The binder covered a mostly helical face of a chemotaxis phosphatase CheX-like domain-containing protein from Planctomycetales. Exposed leucines and isoleucines lay there beside asparagines and a glutamate, with loops around the rim. All structures and binding changes described here came from a computer's predictions, and none was measured in an experiment.

Target sequence: MTDKAVLPNAQHVNRIVVGLFGDEAIARANPKPVEFGPNTVVVKYADDNSQVQRLVVCDVAFANNAGAALTMISPGVVADAIKANDVPDNILDNFREVMNIFVNIFQDTGHGHLVLGGIDLPTKEKDESTAKALAEPVGRADFEVVVPRYGTGRITLLAC

Starting design, a 63-residue minibinder: SAFEETVKEFMKILRELTRIQNKTEDGELRKEYNEIFLEVVKEMRKVMEEHQKEEEEEEEEEQ

A model of the two together, with the target as the first chain:
Amino acid sequence: MTDKAVLPNAQHVNRIVVGLFGDEAIARANPKPVEFGPNTVVVKYADDNSQVQRLVVCDVAFANNAGAALTMISPGVVADAIKANDVPDNILDNFREVMNIFVNIFQDTGHGHLVLGGIDLPTKEKDESTAKALAEPVGRADFEVVVPRYGTGRITLLAC
Amino acid sequence: SAFEETVKEFMKILRELTRIQNKTEDGELRKEYNEIFLEVVKEMRKVMEEHQKEEEEEEEEEQ
């Protein structure tokens, strides 16, 4: 049995999404995997040896929606950022804090303490281990996340 | 503004909670810090929503 194949379900994801974004936020399972496109943001979670064990792979919509929601940045600013395929620095700083707590969905998956190890924006050239995890994950779960006031984004949980 | 300073103070608290959680080896204690983090986020959201409602009411009165 490999602990890397154990991933959170929609109820686990929904609980943290509601805590972060309010009672009207929704996370729901997406049963059909989608290809990772040019709007992909990669959030990396590392163990005590700095080895990446889990990824949250999302679109720029989720990154902008989630970051903006934390401090109620204007939905118009978010819409412009998504259209530009960008996560502006102020939204990115907020998104980092969101993802610092989002790691909790992985607490019981057998890798002990994980911490945020980095966020790769769409333009970043992926290192070899990240590219391998994206191509050949040992576990995958896809979700849509509705952030109130902002909209729907996508996240994919990957085990490495 | 006073409101902007308040939001900045909330964000400082969140970053400190993250720093503490990252250094905490005890899983049960980390869960407690996680819950505090989410309570701070909830409180910050309440403050921001109240401020936004107050601004909307002031704009309506000025029209």

Two binder helices made the contacts. The first ran from target T71 past E97 to V115, and the second returned from target H113 across I101, L20 and L70 to M72. This was the initial working design, and each step was compared with the working design of the moment.

In step 1, F37W/M48W was disfavored by the calculation. On the second helix, W37 kept target I101 and added L20 and E97, while W48 reached target R149 but gave up L70 and T71. Binder M11, N34 and V41 also lost contacts, suggesting that the bulky rings disturbed the surrounding fit.

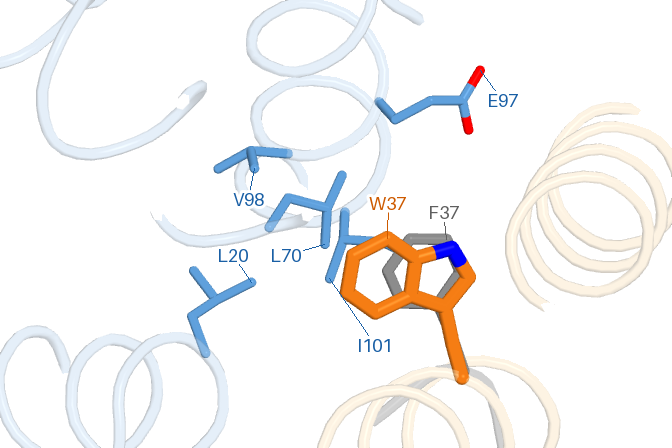
F37W beside target L20, E97 and I101, with the old side chain in gray, the new in orange and target residues in blue. Throughout, dashed lines are the polar contacts of just the one model drawn; the text counts only contacts that most of the models share.

Step 2, T18V/Q21F, left predicted binding about the same and was not kept. On the first helix, valine lost threonine's hydrogen bond to target E97, while phenylalanine settled against target I101 and V103, where glutamine had only grazed the surface. The gain and loss may have canceled.

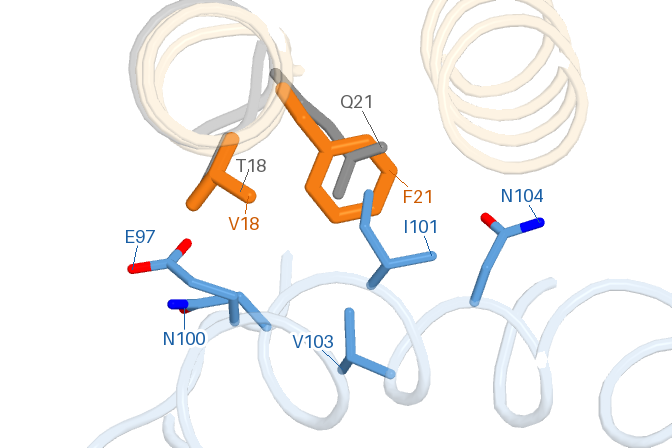
T18V/Q21F with target E97, N100, I101 and V103.

The predicted effect of L14I/Q21Y in step 3 was negative. Both first-helix positions went from glancing contact to packing, I14 against target E97 and Y21 against V103, so the contacts offered no clear explanation.

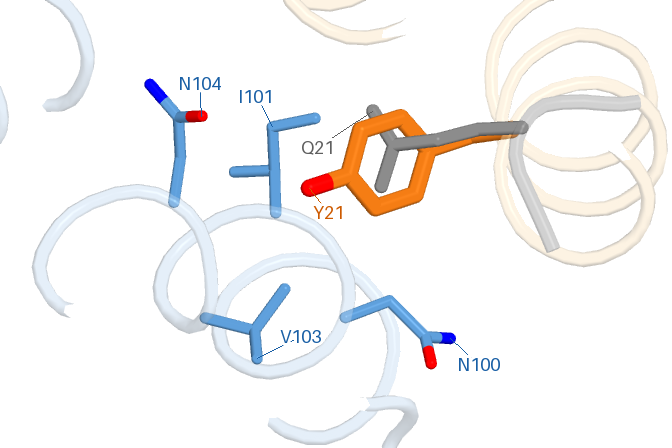
Q21Y near target N100, I101, V103 and N104.

Step 4, M11R/R30S/L38M, produced a far poorer predicted binder, which could not be placed reliably on the target. M11 had rested on target L70, T71 and E97, R30 on H113, and L38 on G19 and L20. A charge in the partly nonpolar site of M11 was one plausible cost.

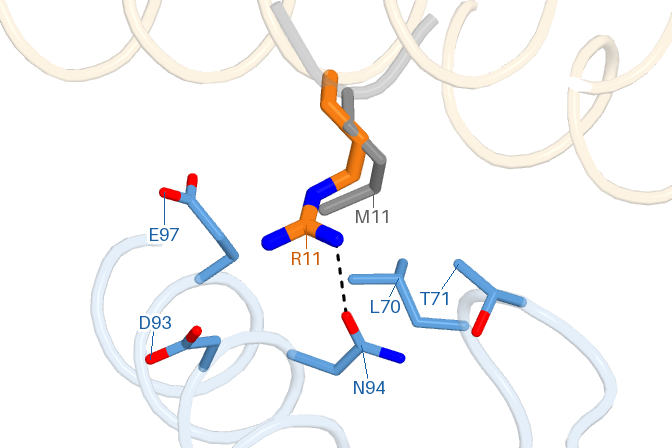
M11R with target L70, T71 and E97.

T24V/N34L/F37Y, in step 5, made little predicted difference and was set aside. L34 lost asparagine's hydrogen bond to target N104 but reached I16, and Y37 added a hydrogen bond to target E97. In the binder's loop, position 24 still only brushed target H113. Contacts lost by binder V7, M11 and R15 may have offset the gains.

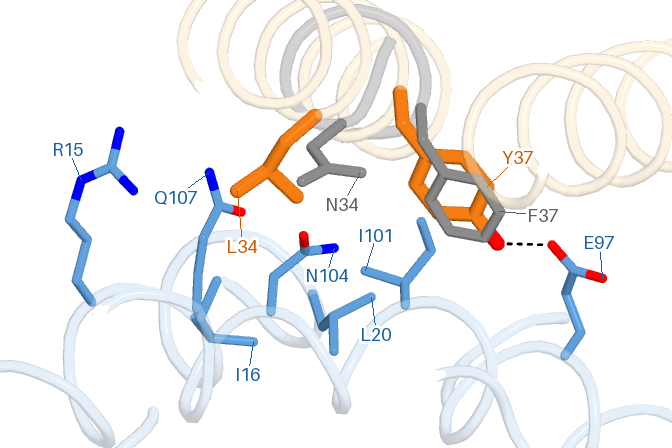
N34L/F37Y among target I16, E97, I101 and N104.

The calculation strongly disfavored V7H/M11N/L38S in step 6 and found no dependable bound arrangement. V7 had leaned on target T71, next to the site of M11, and L38 had covered target G19 and L20. Making all three polar probably removed hydrophobic support from both helices.

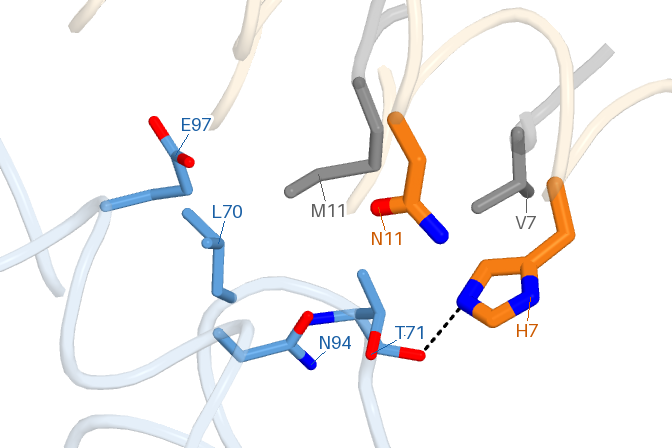
V7H/M11N near target L70, T71 and E97.

For R45V/M48T in step 7, the predicted effect was strongly negative, and the binder's placement was again uncertain. R45 had donated a hydrogen bond to the backbone of target L20, which a valine side chain cannot do. Threonine was probably too short to span target L70, T71 and M72 as M48 had.

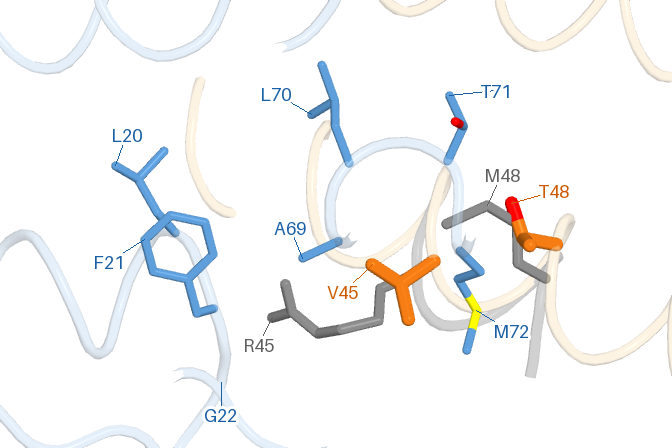
R45V/M48T with target L20, L70, T71 and M72.

Step 8, L14Q/R30W/M44Q, gave a much poorer predicted binder. Position 14 stayed marginal, W30 added packing against target Q107, and Q44 traded methionine's packing on target L70 for a hydrogen bond to its backbone. That bond may not have repaid the cost of taking an amide out of water.

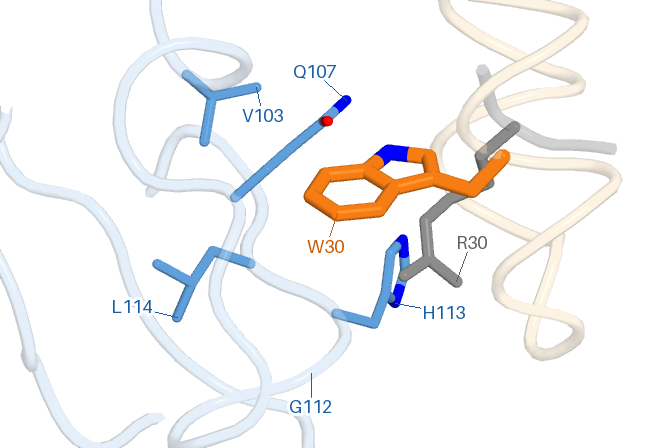
R30W beside target Q107, H113 and L114.

In step 9, N34Y/Q52E was favored by the calculation and became the working design. Y34 gave up the hydrogen bond to target N104, but its ring kept contact with I101 and N104 and extended to I16. Farther along the second helix, E52 exchanged packing on target M72 for a salt bridge with R149. Binder Q21 also gained a hydrogen bond to the backbone of target N100. Broader nonpolar coverage and charge pairing could both have helped, though neither substitution was tried alone.

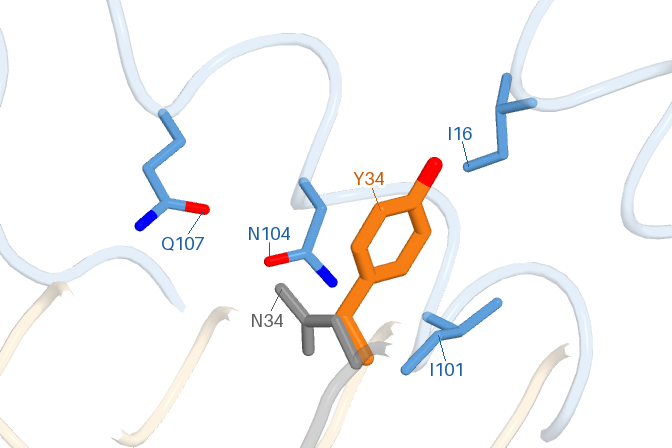
N34Y with target I16, I101 and N104.

Q21N/N22G/R30K had a negative predicted effect in step 10. The shorter N21 kept a hydrogen bond to target N104 but lost the one to N100, and G22 had no side chain to lay on target V115. R30 had by now formed hydrogen bonds to target H113 and the L114 backbone; lysine, lacking arginine's branched head, kept neither.

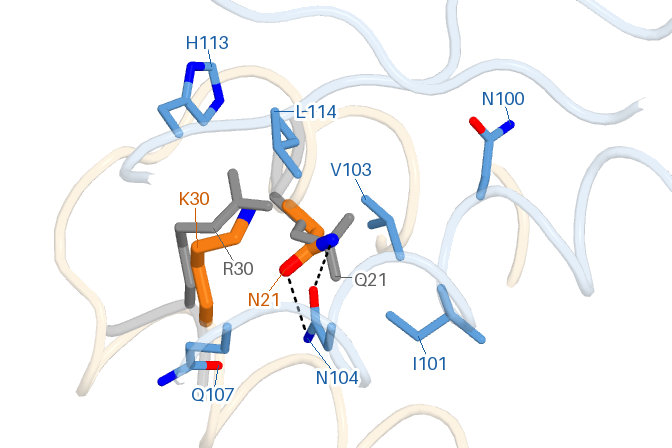
Q21N/R30K among target N100, N104, H113 and L114.

Step 11, T18M/V41Y, was heavily disfavored by the calculation. M18 packed against target E97 and I101 without threonine's hydrogen bond. Y41 bonded to the backbone of target A69 and L70 but left L20. Binder V7, M11 and L14 all lost contacts, as though the larger side chains had nudged the first helix away.

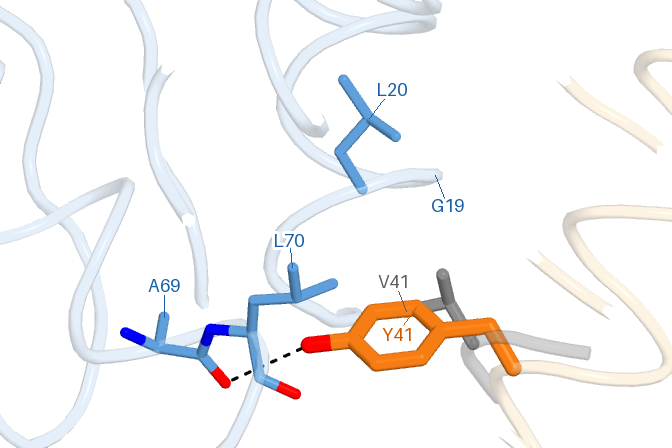
V41Y near target L20, A69 and L70.

With L38A/R45E/E49V, step 12 yielded a far poorer predicted binder. Packing on target G19 and L20 disappeared along with the hydrogen bond to the L20 backbone, and none of the new residues held a consistent contact. The binder shifted, and even its distant Q21, R30 and Y34 lost interactions.

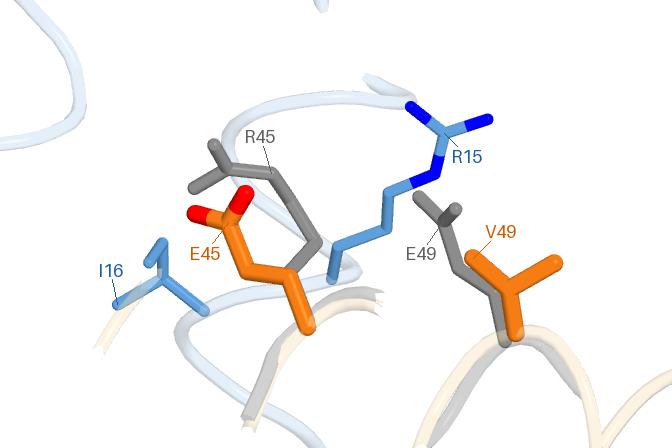
R45E/E49V near target R15 and I16, with the old binder laid onto the new pose.

The calculation disfavored R30Q/M48E in step 13. Q30 only skimmed target H113 and L114, where arginine had made hydrogen bonds. E48 still lay against target T71 and M72, though a carboxylate probably suited that spot less well than methionine.

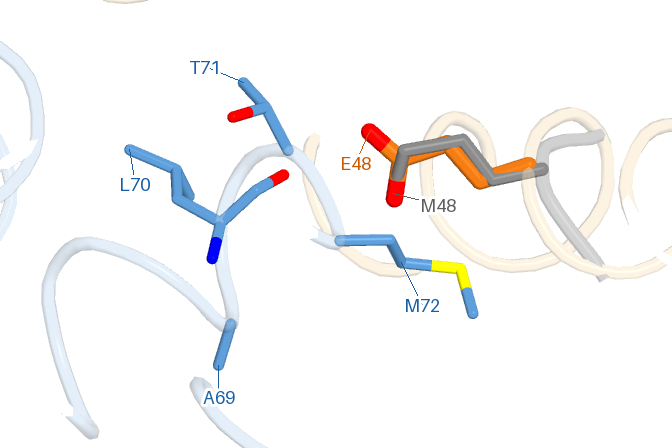
M48E beside target L70, T71 and M72.

In step 14, R30K/Y34D/V41A had a large negative predicted effect. K30 lost arginine's hydrogen bonds, D34 bonded to target N104 but left I16 and I101, and A41 fell short of target L20 and L70. The new polar bond apparently could not replace so much lost contact along the second helix.

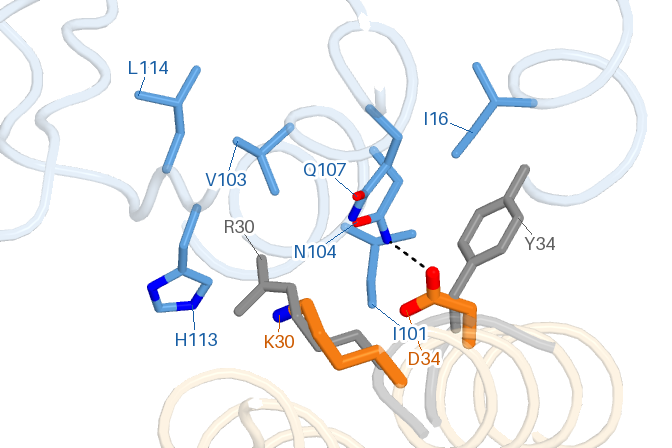
R30K/Y34D with target I16, I101, N104 and H113.

N22K/R30L/V41Q, in step 15, was a much poorer predicted binder. K22 added a hydrogen bond to target N100, but L30 could not reproduce arginine's bonds, and the polar Q41 lost target L20. Those losses seem to have outweighed the gain.

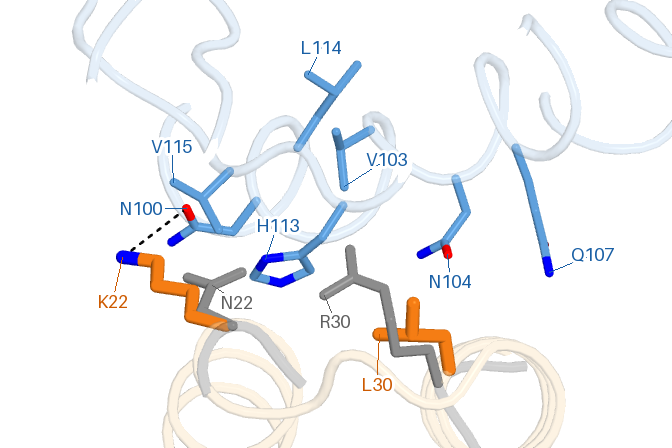
N22K/R30L near target N100, H113, L114 and V115.

Step 16, Q21D/R45S, was sharply disfavored by the calculation, leaving no trustworthy model of the complex. Q21 had hydrogen-bonded to target N100 and N104, and R45 to the L20 backbone. Charged aspartate cannot donate such bonds and serine lacks arginine's reach, so both helices may have lost a hold.

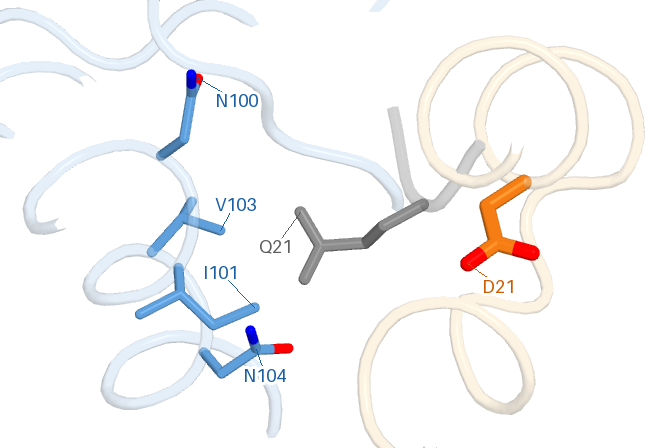
Q21D with target N100, I101 and N104, the variant laid onto the earlier design's pose.

The predicted effect of F10Y/T24S in step 17 was roughly neutral, and the working design stayed. Neither ring at position 10 engaged the target consistently. In the loop, S24 gained a backbone hydrogen bond to target H113, while binder E25 lost its packing there.

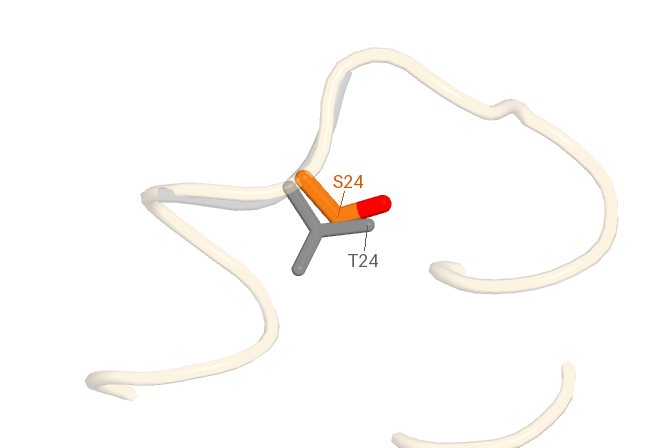
T24S, with no target residue close enough to be drawn.

Step 18, F10Y/T18V/Q21F, gave a better predicted binder and was carried forward. Binder F21 replaced glutamine's hydrogen bonds with a ring spread over target I101, V103 and N104. V18 stayed on target N100 without the bond to E97, and Y10 still had no lasting contact. T18V/Q21F had been neutral in step 2, so any benefit from it may have depended on Y34, E52 or Y10; the contacts did not settle which.

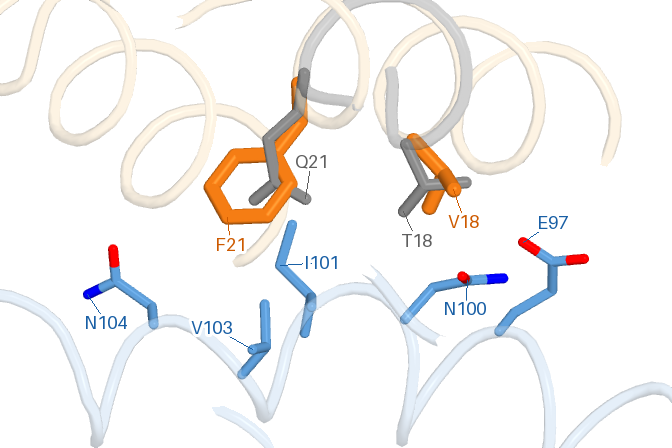
T18V/Q21F beside target E97, N100, I101, V103 and N104.

The best design overall carried F10Y/T18V/Q21F/N34Y/Q52E. It was a better predicted binder than the start, with a confidently modelled interface.

Final sequence: SAFEETVKEYMKILRELVRIFNKTEDGELRKEYYEIFLEVVKEMRKVMEEHEKEEEEEEEEEQ

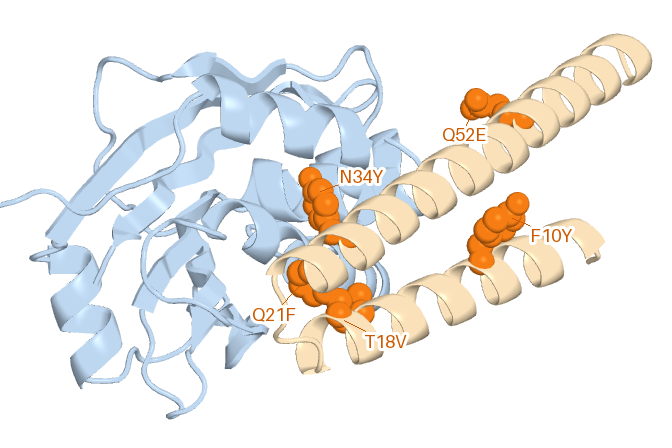
The final complex, with the target in pale blue, the binder in pale orange and side chains that differ from the start as orange spheres.

Against this target, the predictions favored a hydrophobic core of moderately sized side chains: binder M11, V41, M44 and M48 over target L70, T71 and M72, and binder L38 on target G19 and L20. They also favored aromatic rings at binder positions 21, 34 and 37 around target I101, as phenylalanine, tyrosine and phenylalanine respectively, with a small threonine or valine at 18. Long charged residues held the rim: binder R30 at target H113 and L114, binder R45 at the target L20 backbone, and binder E52 opposite target R149.

Because substitutions always came in groups, each positional preference remains an inference. The calculations argued against making the core polar, shrinking binder 38 or 41, putting large rings at 41 or 48, placing aspartate at 21 or 34, and replacing the arginine at either 30 or 45.